The target was the MlaB component of an ABC-type transporter that maintains outer membrane lipid asymmetry, a STAS-domain protein from Micromonosporaceae. The chosen site posed a mixed chemical problem. Helical surface rich in alanine, with a few larger apolar side chains, lay beside glutamates, arginines and polar loop residues. A binder therefore had to cover greasy surface without stranding charge at its edges. The binder was an antibody Fv, numbered sequentially along each chain.

Both the complexes and the verdicts on binding were computed, the latter from scores of the modelled interfaces; nothing was measured.

Target sequence: MNHDTRAVELRDELTIQTAAVEFPRLLAALDKNATVRVGLAGVTEMDTAGLQLLLAVRREARRLGGDAEFHDASDAVRAALAIVHLDDKLRPAGGAG

Starting design, heavy and light chains: VH: EVQLVESGGGLVQPGGSLRLSCAASGFNVRYYAIHWVRQAPGKGLEWVAYIFAYFGQIYYADSVKGRFTISADTSKNTAYLQMNSLRAEDTAVYYCARFYNYPGGSGDSYWGQGTLVTVSS VL: DIQMTQSPSSLSASVGDRVTITCRASQSIRNYLAWYQQKPGKAPKLLIYSASNLQSGVPSRFSGSRSGTDFTLTISSLQPEDFATYYCQQSRNFPYTFGQGTKVEIK

This is the structural model for those sequences.
């Protein structure tokens, strides 16, 4: 039984074009009753599909009894969140995203 | 082991309809994008349609828009291509595939063996 | 739609030759470009993804490069199993599009 927090770093584009790769990769990092930490500092571009992907990963993590925490939002991530007024919904633990 | 198996090809008259199936194993079609790609006899590859079932994302080539419908049944782990108002130029081997082109990722590429659709009087 | 113009449409070469195939995109596709190999009666096989990344299990004699909207597939020393048709494909914008193909034949 693994209780450790897992860490995954995303980089470059988080968009409609990369979601098909990134979604199953992030889902594979989820464990029952565990929190995955997703670093966003390297994300240089994000669109609506990228945002939907992050929300879906957190939803799936919670379905498994855990959570997903998003950390170190880049300027691109912050800009995308501000445009759709969702910056509060993805706020990482212990800080502003 | 990831596998994709197409079925449902055959001979059909112009104006007719046909539904192709793409049965997947080794992965859940809900969480991966599925493509249809076709190849007319002696011709090149033509991308046809895309579905990413989890997010409800669906796209078509212009040549099939309004006539073809891609869908997925996640309970059967199967994608479908409903082809209506078929024309002679739709004659092709139809492949379903799971692939992507992504900077910094791995290059997944899984294709079925194809199913032949012949549209002829 | 993004057009992918592939050249040449066919070429003849001998085992050991250096083979170069080019693809030009009608607009920027960044590095969202793949190269496929296809043999008669078979599904396409991925060789190169992201313009220059060699797919696992593909021999190192295959390489891809990009200069702006121009993309090149190179086979450094052609082998008997490399006689096939090659396609580029862009995945930057829907609809995804392929080049028209390059048939590599035995001289």
């Amino acid at each position: 039984m693994n209780h450790d927090t897992r860490a995954v770093e995303l980089r470059d584009e988080l968009t409609i074009q990369t979601a098909a790769v990134e979604f199953p990769r992030l889902l594979a990092a989820l464990d029952k009753n565990a929190t995955v930490r997703v670093g966003l500092a390297g994300v240089t571009e994000m669109d609506t599909a990228g945002l939907q992907l992050l929300l879906a990963v957190r939803r799936e993590a919670r379905r498994l009894g855990g959570d997903a925490e998003f950390h170190d939002a880049s300027d691109a991530v912050r800009a995308a969140l501000a445009i759709v007024h969702l910056d509060d919904k993805l706020r990482p633990a212990g800080g502003a995203g | 082991e990831v596998q994709l198996v197409e079925s449902g090809g055959g001979l059909v008259q112009p104006g007719g309809s046909l539904r192709l199936s793409c049965a997947a194993s080794g992965f859940n079609v809900r969480y991966y994008a599925i493509h249809w790609v076709r190849q007319a006899p002696g011709k090149g590859l033509e991308w046809v349609a895309y579905i990413f079932a989890y997010f409800g994302q669906i796209y078509y080539a212009d040549s099939v828009k309004g006539r073809f419908t891609i869908s997925a049944d996640t309970s059967k782990n199967t994608a479908y291509l409903q082809m209506n108002s078929l024309r002679a130029e739709d004659t092709a081997v139809y492949y379903c595939a799971r692939f992507y082109n992504y900077p910094g990722g791995s290059g997944d590429s899984y294709w079925g063996q194809g199913t032949l659709v012949t549209v002829s009087s | 739609d993004i057009q992918m113009t592939q050249s040449p449409s066919s070429l003849s070469a001998s085992v050991g030759d250096r083979v170069t195939i080019t693809c030009r995109a009608s607009q920027s596709i960044r590095n969202y470009l793949a190269w496929y190999q296809q043999k008669p009666g078979k599904a396409p096989k991925l060789l190169i993804y992201s313009a220059s990344n060699l797919q696992s299990g593909v021999p190192s004699r295959f390489s891809g490069s990009r200069s702006g909207t121009d993309f090149t597939l190179t086979i450094s020393s052609l082998q008997p199993e490399d006689f096939a048709t090659y396609y580029c494909q862009q995945s930057r914008n829907f609809p995804y599009t392929f080049g028209q193909g390059t048939k590599v034949e035995i001289k």

In this first baseline, the heavy chain covered the target helices: F52 and F55 in CDR-H2 lay against apolar surface, while Y54 combined packing on target F23 and A56 with hydrogen bonds to R59 and E60. The light chain addressed the loops, where its R30 formed salt bridges with target E13 and E45.

## Heavy F55→V and heavy Y100→I

This design replaced two aromatic residues, one in CDR-H2 and one in CDR-H3, and its predicted effect was strongly negative. In the baseline, heavy F55 packed on target F23, Q52, L53 and A56, and heavy Y100 on V21. The new model gave no reliable placement for either replacement. Lost aromatic surface may have contributed, but the pair cannot be separated. The baseline stood.

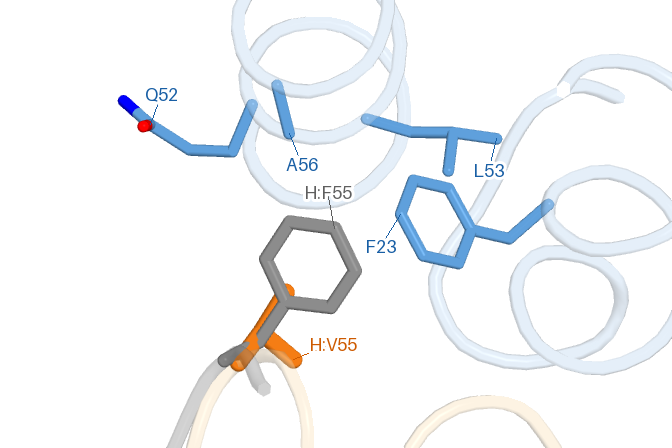
Heavy F55→V, with the old side chain in gray, the new one in orange and target F23, Q52, L53 and A56 in blue. Each close-up shows one of several predicted models, with close polar atoms joined by dashes; the text goes by what most predictions agree on, which may be fewer bonds.

## Light Y32→D and light S91→K

Here the substitutions fell in CDR-L1 and CDR-L3. The predicted effect was again strongly negative, and the baseline was kept. Light Y32 had packed on target T18, and light S91 had only grazed Q17; neither new side chain held a lasting contact. Heavy F52 also lost its packing on target A19. Exchanging an aromatic ring for a small charged group probably weakened the light-chain edge, although S91→K may have shared in the loss.

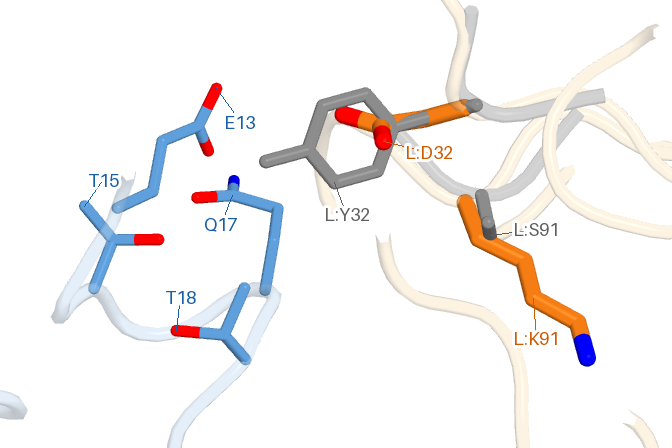
Light Y32→D and light S91→K near target E13, T15, Q17 and T18.

## Heavy Y59→W and heavy Y100→E

With one substitution in CDR-H2 and another in CDR-H3, this design was predicted to be about neutral, and the baseline did not change. Heavy W59 packed on target I16, which Y59 had scarcely met, perhaps because its ring system was larger. Heavy E100 still packed on target V21, as Y100 had. The contacts did not show whether small gains and losses had cancelled.

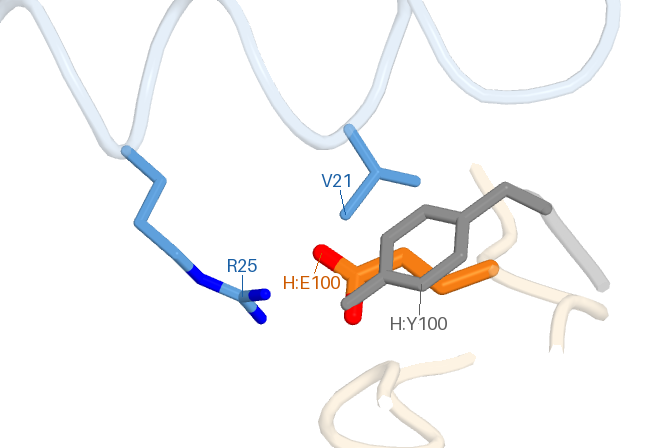
Heavy Y100→E beside target V21 and R25.

## Heavy Y31→I and heavy G104→R

This design changed CDR-H1 and CDR-H3 together, and a plainly positive effect was predicted. Heavy I31 kept the packing of Y31 on target F23 and L27 and added P24. Heavy G104 had made no steady contact, whereas R104 packed on target R11 and formed a salt bridge with E22. That opposite-charge pairing plausibly outweighed the nearby like charges of target R11 and R25, but the gain belonged to the pair. Both substitutions entered the baseline.

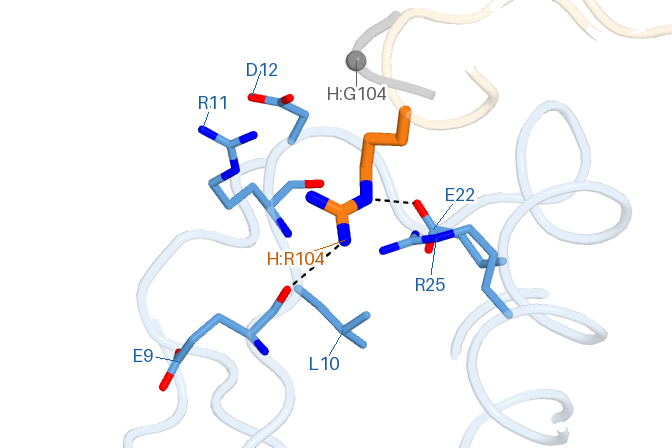
Heavy G104→R among target E9, L10, R11, D12, E22 and R25.

## Heavy F55→W and heavy Y100→L

The CDR-H2 position now received a larger aromatic residue, while the CDR-H3 tyrosine became leucine. The design fared far worse in prediction, so the baseline remained. Heavy F55 had packed on target F23, Q52, L53 and A56, and heavy Y100 on V21, but neither new side chain could be placed with confidence. Tryptophan may have been too bulky for the space filled by F55; the paired change leaves this uncertain.

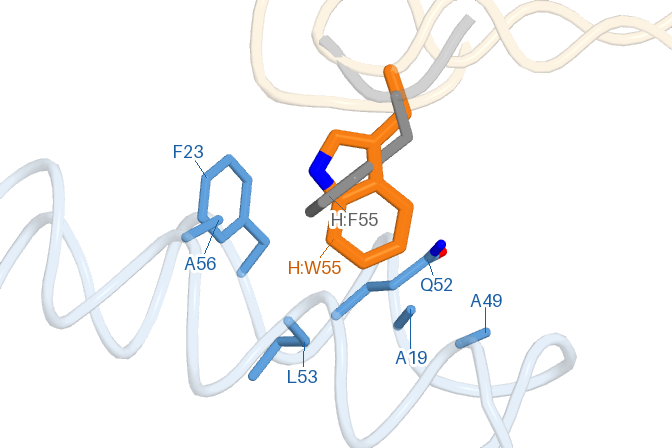
Heavy F55→W against target A19, F23, A49, Q52, L53 and A56.

## Heavy F52→W and heavy F55→W

Two CDR-H2 phenylalanines were enlarged at once. A large negative effect was predicted, and neither substitution was retained. The baseline F52 had packed on target A19, A20 and F23, next to the surface covered by F55. No trustworthy pose emerged for the two tryptophans. Added bulk was a likely difficulty, though the design could not show which residue mattered more.

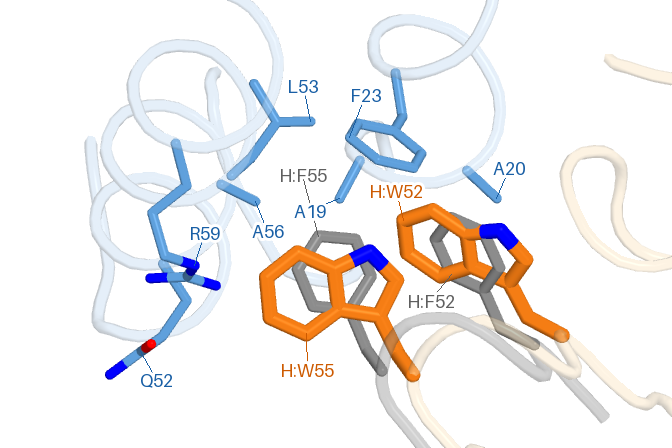
Heavy F52→W and heavy F55→W near target A19, A20, F23, Q52, L53, A56 and R59.

## Heavy Q57→R and heavy F99→Y

This design placed arginine in CDR-H2 and tyrosine in CDR-H3. The predicted effect was plainly positive, and both substitutions became part of the baseline. Heavy Q57 had packed only on target I16; R57 kept that contact, added packing on A49 and formed a hydrogen bond to Q52. Its longer, polar side chain probably helped it to reach both surfaces. Position 99 had no steady target contact before or after, so its contribution remained unclear.

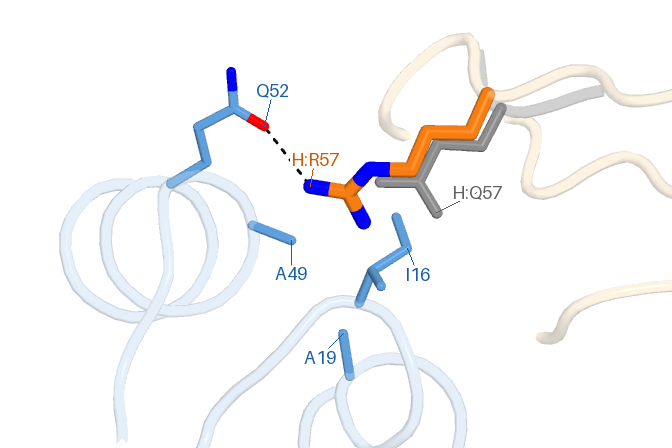
Heavy Q57→R near target I16, A19, A49 and Q52.

## Heavy Y54→F and heavy F55→D

Within CDR-H2, one substitution removed a hydroxyl group and the other replaced an aromatic ring with a negative charge. The design was predicted to be far worse, leaving the baseline intact. Heavy Y54 had packed on target F23, A56 and E60 and hydrogen-bonded to R59 and E60, while F55 had covered largely apolar surface. The new pose was too uncertain to read. Charge at position 55 was probably unfavorable there, but Y54→F was not tested separately.

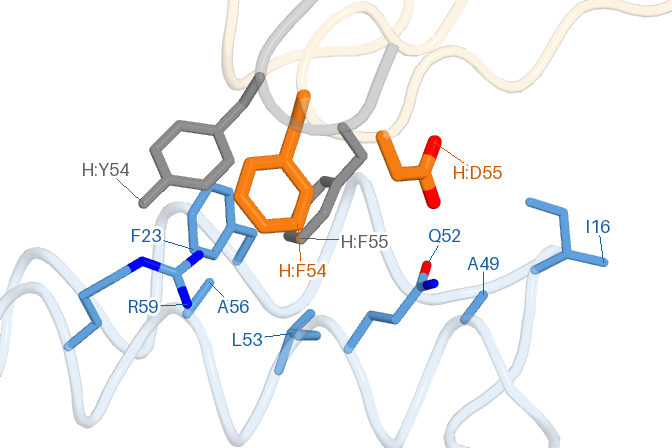
Heavy Y54→F and heavy F55→D near target I16, F23, A49, Q52, L53, A56 and R59.

## Heavy F52→I and heavy R104→K

Substitutions in CDR-H2 and CDR-H3 gave a plainly negative predicted effect, and the baseline was unchanged. Heavy I52 packed only on target A20, where F52 had also met A19 and F23. Heavy K104 retained packing on target R11 but lost the salt bridge with E22. New contacts elsewhere, including a hydrogen bond from heavy R57 to target T48, did not offset the predicted loss. Less apolar contact and less charge pairing may both have mattered.

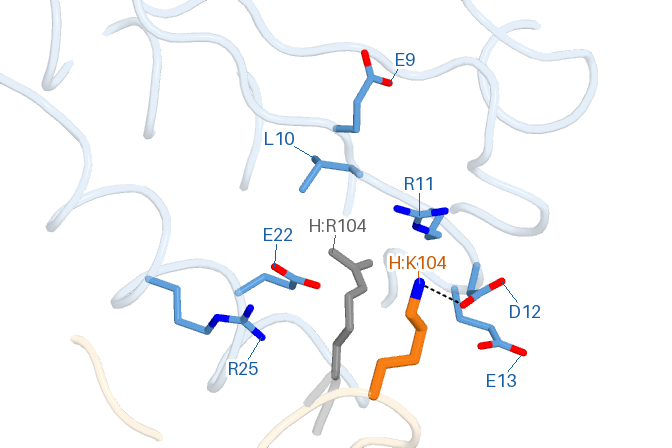
Heavy R104→K among target E9, L10, R11, D12, E13, E22 and R25.

## Heavy Y32→L and heavy R57→L

Leucine replaced a CDR-H1 tyrosine and the CDR-H2 arginine. Prediction placed this design far below the baseline, which was retained. Heavy L32 still packed on target P24, as Y32 had. Heavy L57 kept I16 but lost A49 and the hydrogen bond to Q52, a plausible cost of removing a polar side chain. Light R92 also lost a hydrogen bond to target Q17, and the size of the decline could not be assigned to one substitution.

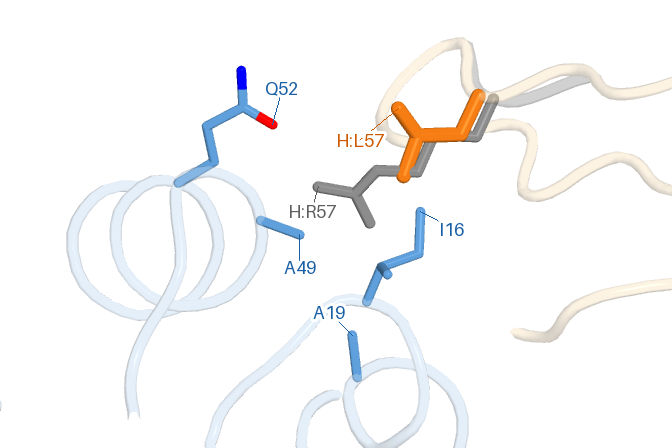
Heavy R57→L near target I16, A19, A49 and Q52.

## Heavy F55→V and heavy R57→S

Two CDR-H2 side chains were shortened, with a strongly negative predicted effect; the baseline stayed in place. Heavy V55 packed on target A49 and Q52 but no longer met F23, L53 or A56. Heavy S57 kept only I16, losing A49 and the hydrogen bond to Q52. Heavy Y100 gained contacts with target A20, yet the smaller CDR-H2 side chains probably left too much surface uncovered.

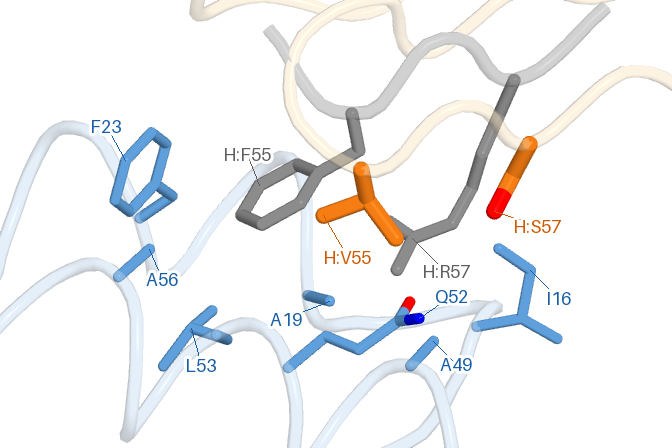
Heavy F55→V and heavy R57→S near target I16, A19, F23, A49, Q52, L53 and A56.

## Heavy Y59→D and heavy Y100→R

This design put opposite charges into CDR-H2 and CDR-H3. Its predicted effect was strongly negative, so the baseline was not replaced. Heavy Y59 had made slight contact with target I16, and Y100 had packed on V21; neither replacement kept a steady contact. Light R92 gained a salt bridge with target E45. Charged groups may have suited these apolar neighbors poorly, but the earlier tolerance of Y100→E argued against a rule excluding all charge at position 100.

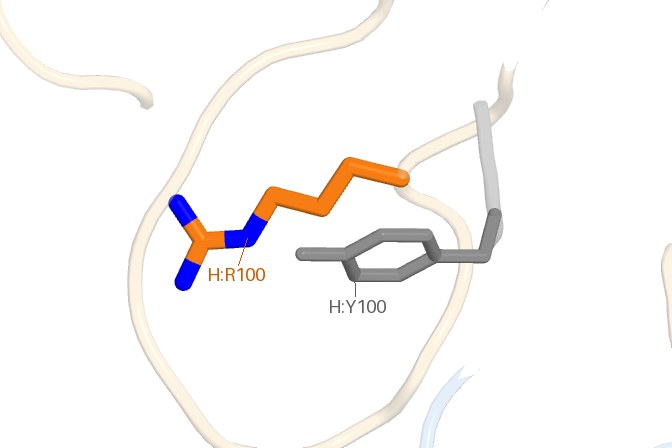
Heavy Y100→R, with the old binder laid onto the new pose; no target residue is close enough to be drawn.

## Heavy R57→Q and heavy S109→D

Glutamine returned to position 57 in CDR-H2, alongside a new aspartate in CDR-H3. The predicted effect was plainly negative, and the baseline kept R57 and S109. Heavy Q57 still packed on target I16 but lost A49 and the hydrogen bond to Q52. Position 109 made no steady target contact in either form. Heavy R104 also lost its salt bridge with target E22, so the shorter side chain at 57 was only a partial explanation.

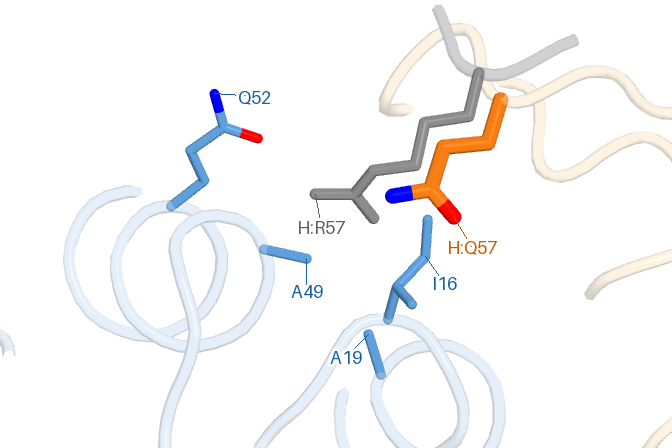
Heavy R57→Q near target I16, A19, A49 and Q52.

## Heavy P103→A and light R92→H

These substitutions lay in the two CDR3 loops. A plainly positive effect was predicted, and both were carried into the baseline. Heavy A103 came only marginally near target V21, where P103 had made no steady contact. Light H92 kept the backbone hydrogen bond to target Q17 but not the additional one made by R92. Heavy Y54 also lost its hydrogen bond to target R59. The listed contacts therefore did not explain the improvement.

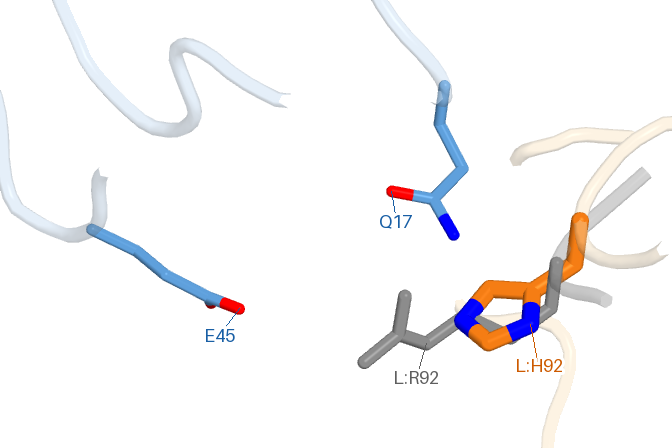
Light R92→H near target Q17 and E45.

## Heavy Y54→H and heavy Y100→N

With one tyrosine replaced in CDR-H2 and another in CDR-H3, the design was predicted to be far worse, and the baseline was preserved. Heavy H54 packed on target F23 but lost A56, E60 and the hydrogen bond to E60. Heavy N100 still packed on V21. The smaller ring at position 54 probably covered less surface, although the paired substitution prevented a firm assignment.

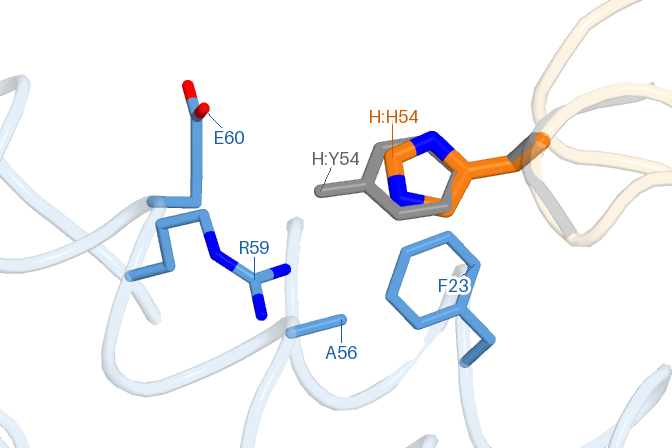
Heavy Y54→H near target F23, A56, R59 and E60.

## Heavy F55→L and light R30→L

Leucine entered CDR-H2 and CDR-L1. The result was a large negative predicted effect, with no change to the baseline. Heavy L55 packed on target Q52 and L53 and gained a backbone hydrogen bond to Q52, but lost F23 and A56. Light L30 only brushed target E13, whereas R30 had formed salt bridges with E13 and E45. Lost aromatic surface and lost positive charge were both plausible causes.

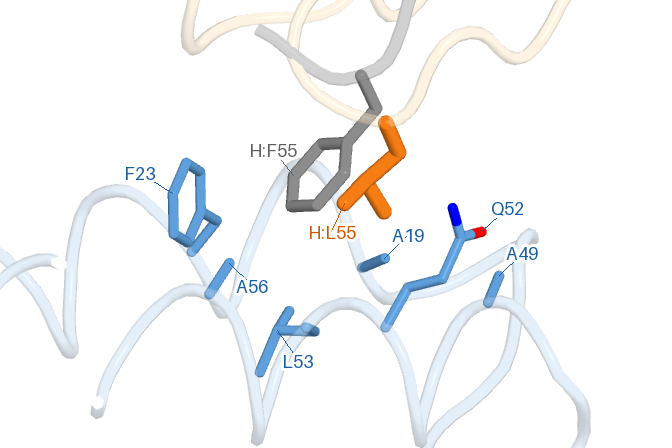
Heavy F55→L near target A19, F23, A49, Q52, L53 and A56.

## Light R30→L and light H92→N

This design altered CDR-L1 and CDR-L3, and the predicted effect was plainly negative; the baseline retained R30 and H92. Light N92 preserved the backbone hydrogen bond to target Q17. Light L30 held no steady contact and gave up the salt bridges with target E13 and E45. An uncharged side chain could not replace that pairing, which probably contributed to the loss.

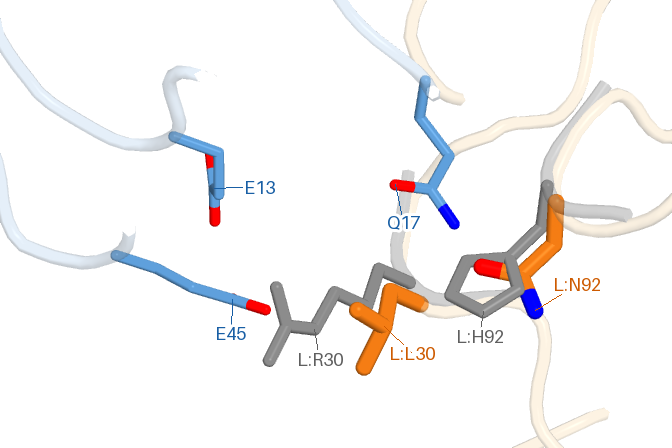
Light R30→L and light H92→N near target E13, Q17 and E45.

## The final design and what the target favored

The best design was the baseline set by heavy P103→A and light R92→H, which also carried heavy Y31→I, G104→R, Q57→R and F99→Y. Its predicted improvement over the starting design was large.

Final design, heavy and light chains: VH: EVQLVESGGGLVQPGGSLRLSCAASGFNVRIYAIHWVRQAPGKGLEWVAYIFAYFGRIYYADSVKGRFTISADTSKNTAYLQMNSLRAEDTAVYYCARYYNYARGSGDSYWGQGTLVTVSS VL: DIQMTQSPSSLSASVGDRVTITCRASQSIRNYLAWYQQKPGKAPKLLIYSASNLQSGVPSRFSGSRSGTDFTLTISSLQPEDFATYYCQQSHNFPYTFGQGTKVEIK

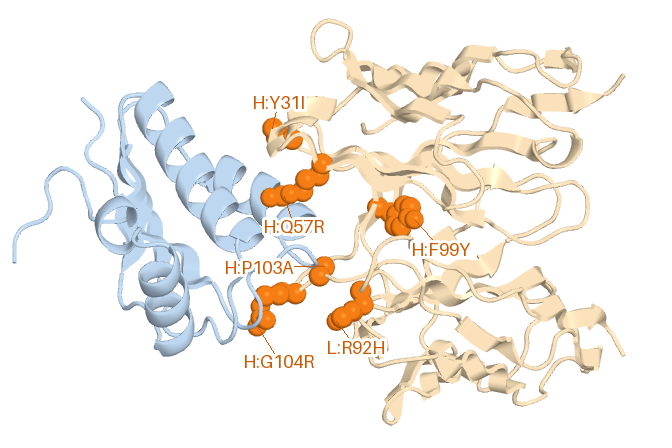
The whole final complex, with the target in pale blue, the binder in pale orange and the side chains that differ from the start as orange spheres.

The predictions favored an aromatic core in CDR-H2. Heavy F55 covered target F23, Q52, L53 and A56, and every design that replaced it, whether with valine, leucine, tryptophan or aspartate, was predicted to be far worse. Each also carried another substitution, so the case for phenylalanine was consistent but not isolated. Heavy F52 and Y54 likewise appeared worth keeping, with the same reservation.

Around that core, the target favored matched polarity. Arginine at heavy 57 joined apolar contact to a hydrogen bond with target Q52; leucine, serine and glutamine lost that bond in less favorable designs. Arginine at heavy 104 offered positive charge to acidic target residues, pairing with E22 in earlier models and D12 in the final one, while lysine lost the salt bridge. Light R30 served a similar role toward target E13 and E45, and both designs with leucine there were predicted to be worse.

Isoleucine at heavy 31 suited the apolar surface near target F23 and L27. Heavy Y100 allowed no simple rule: glutamate appeared in a neutral design, while the other replacements appeared in much poorer ones. The predictions advised against shrinking, enlarging or charging position 55, and against giving up the arginines that faced acidic residues. Because substitutions always came in pairs, these preferences remained inferences rather than isolated effects.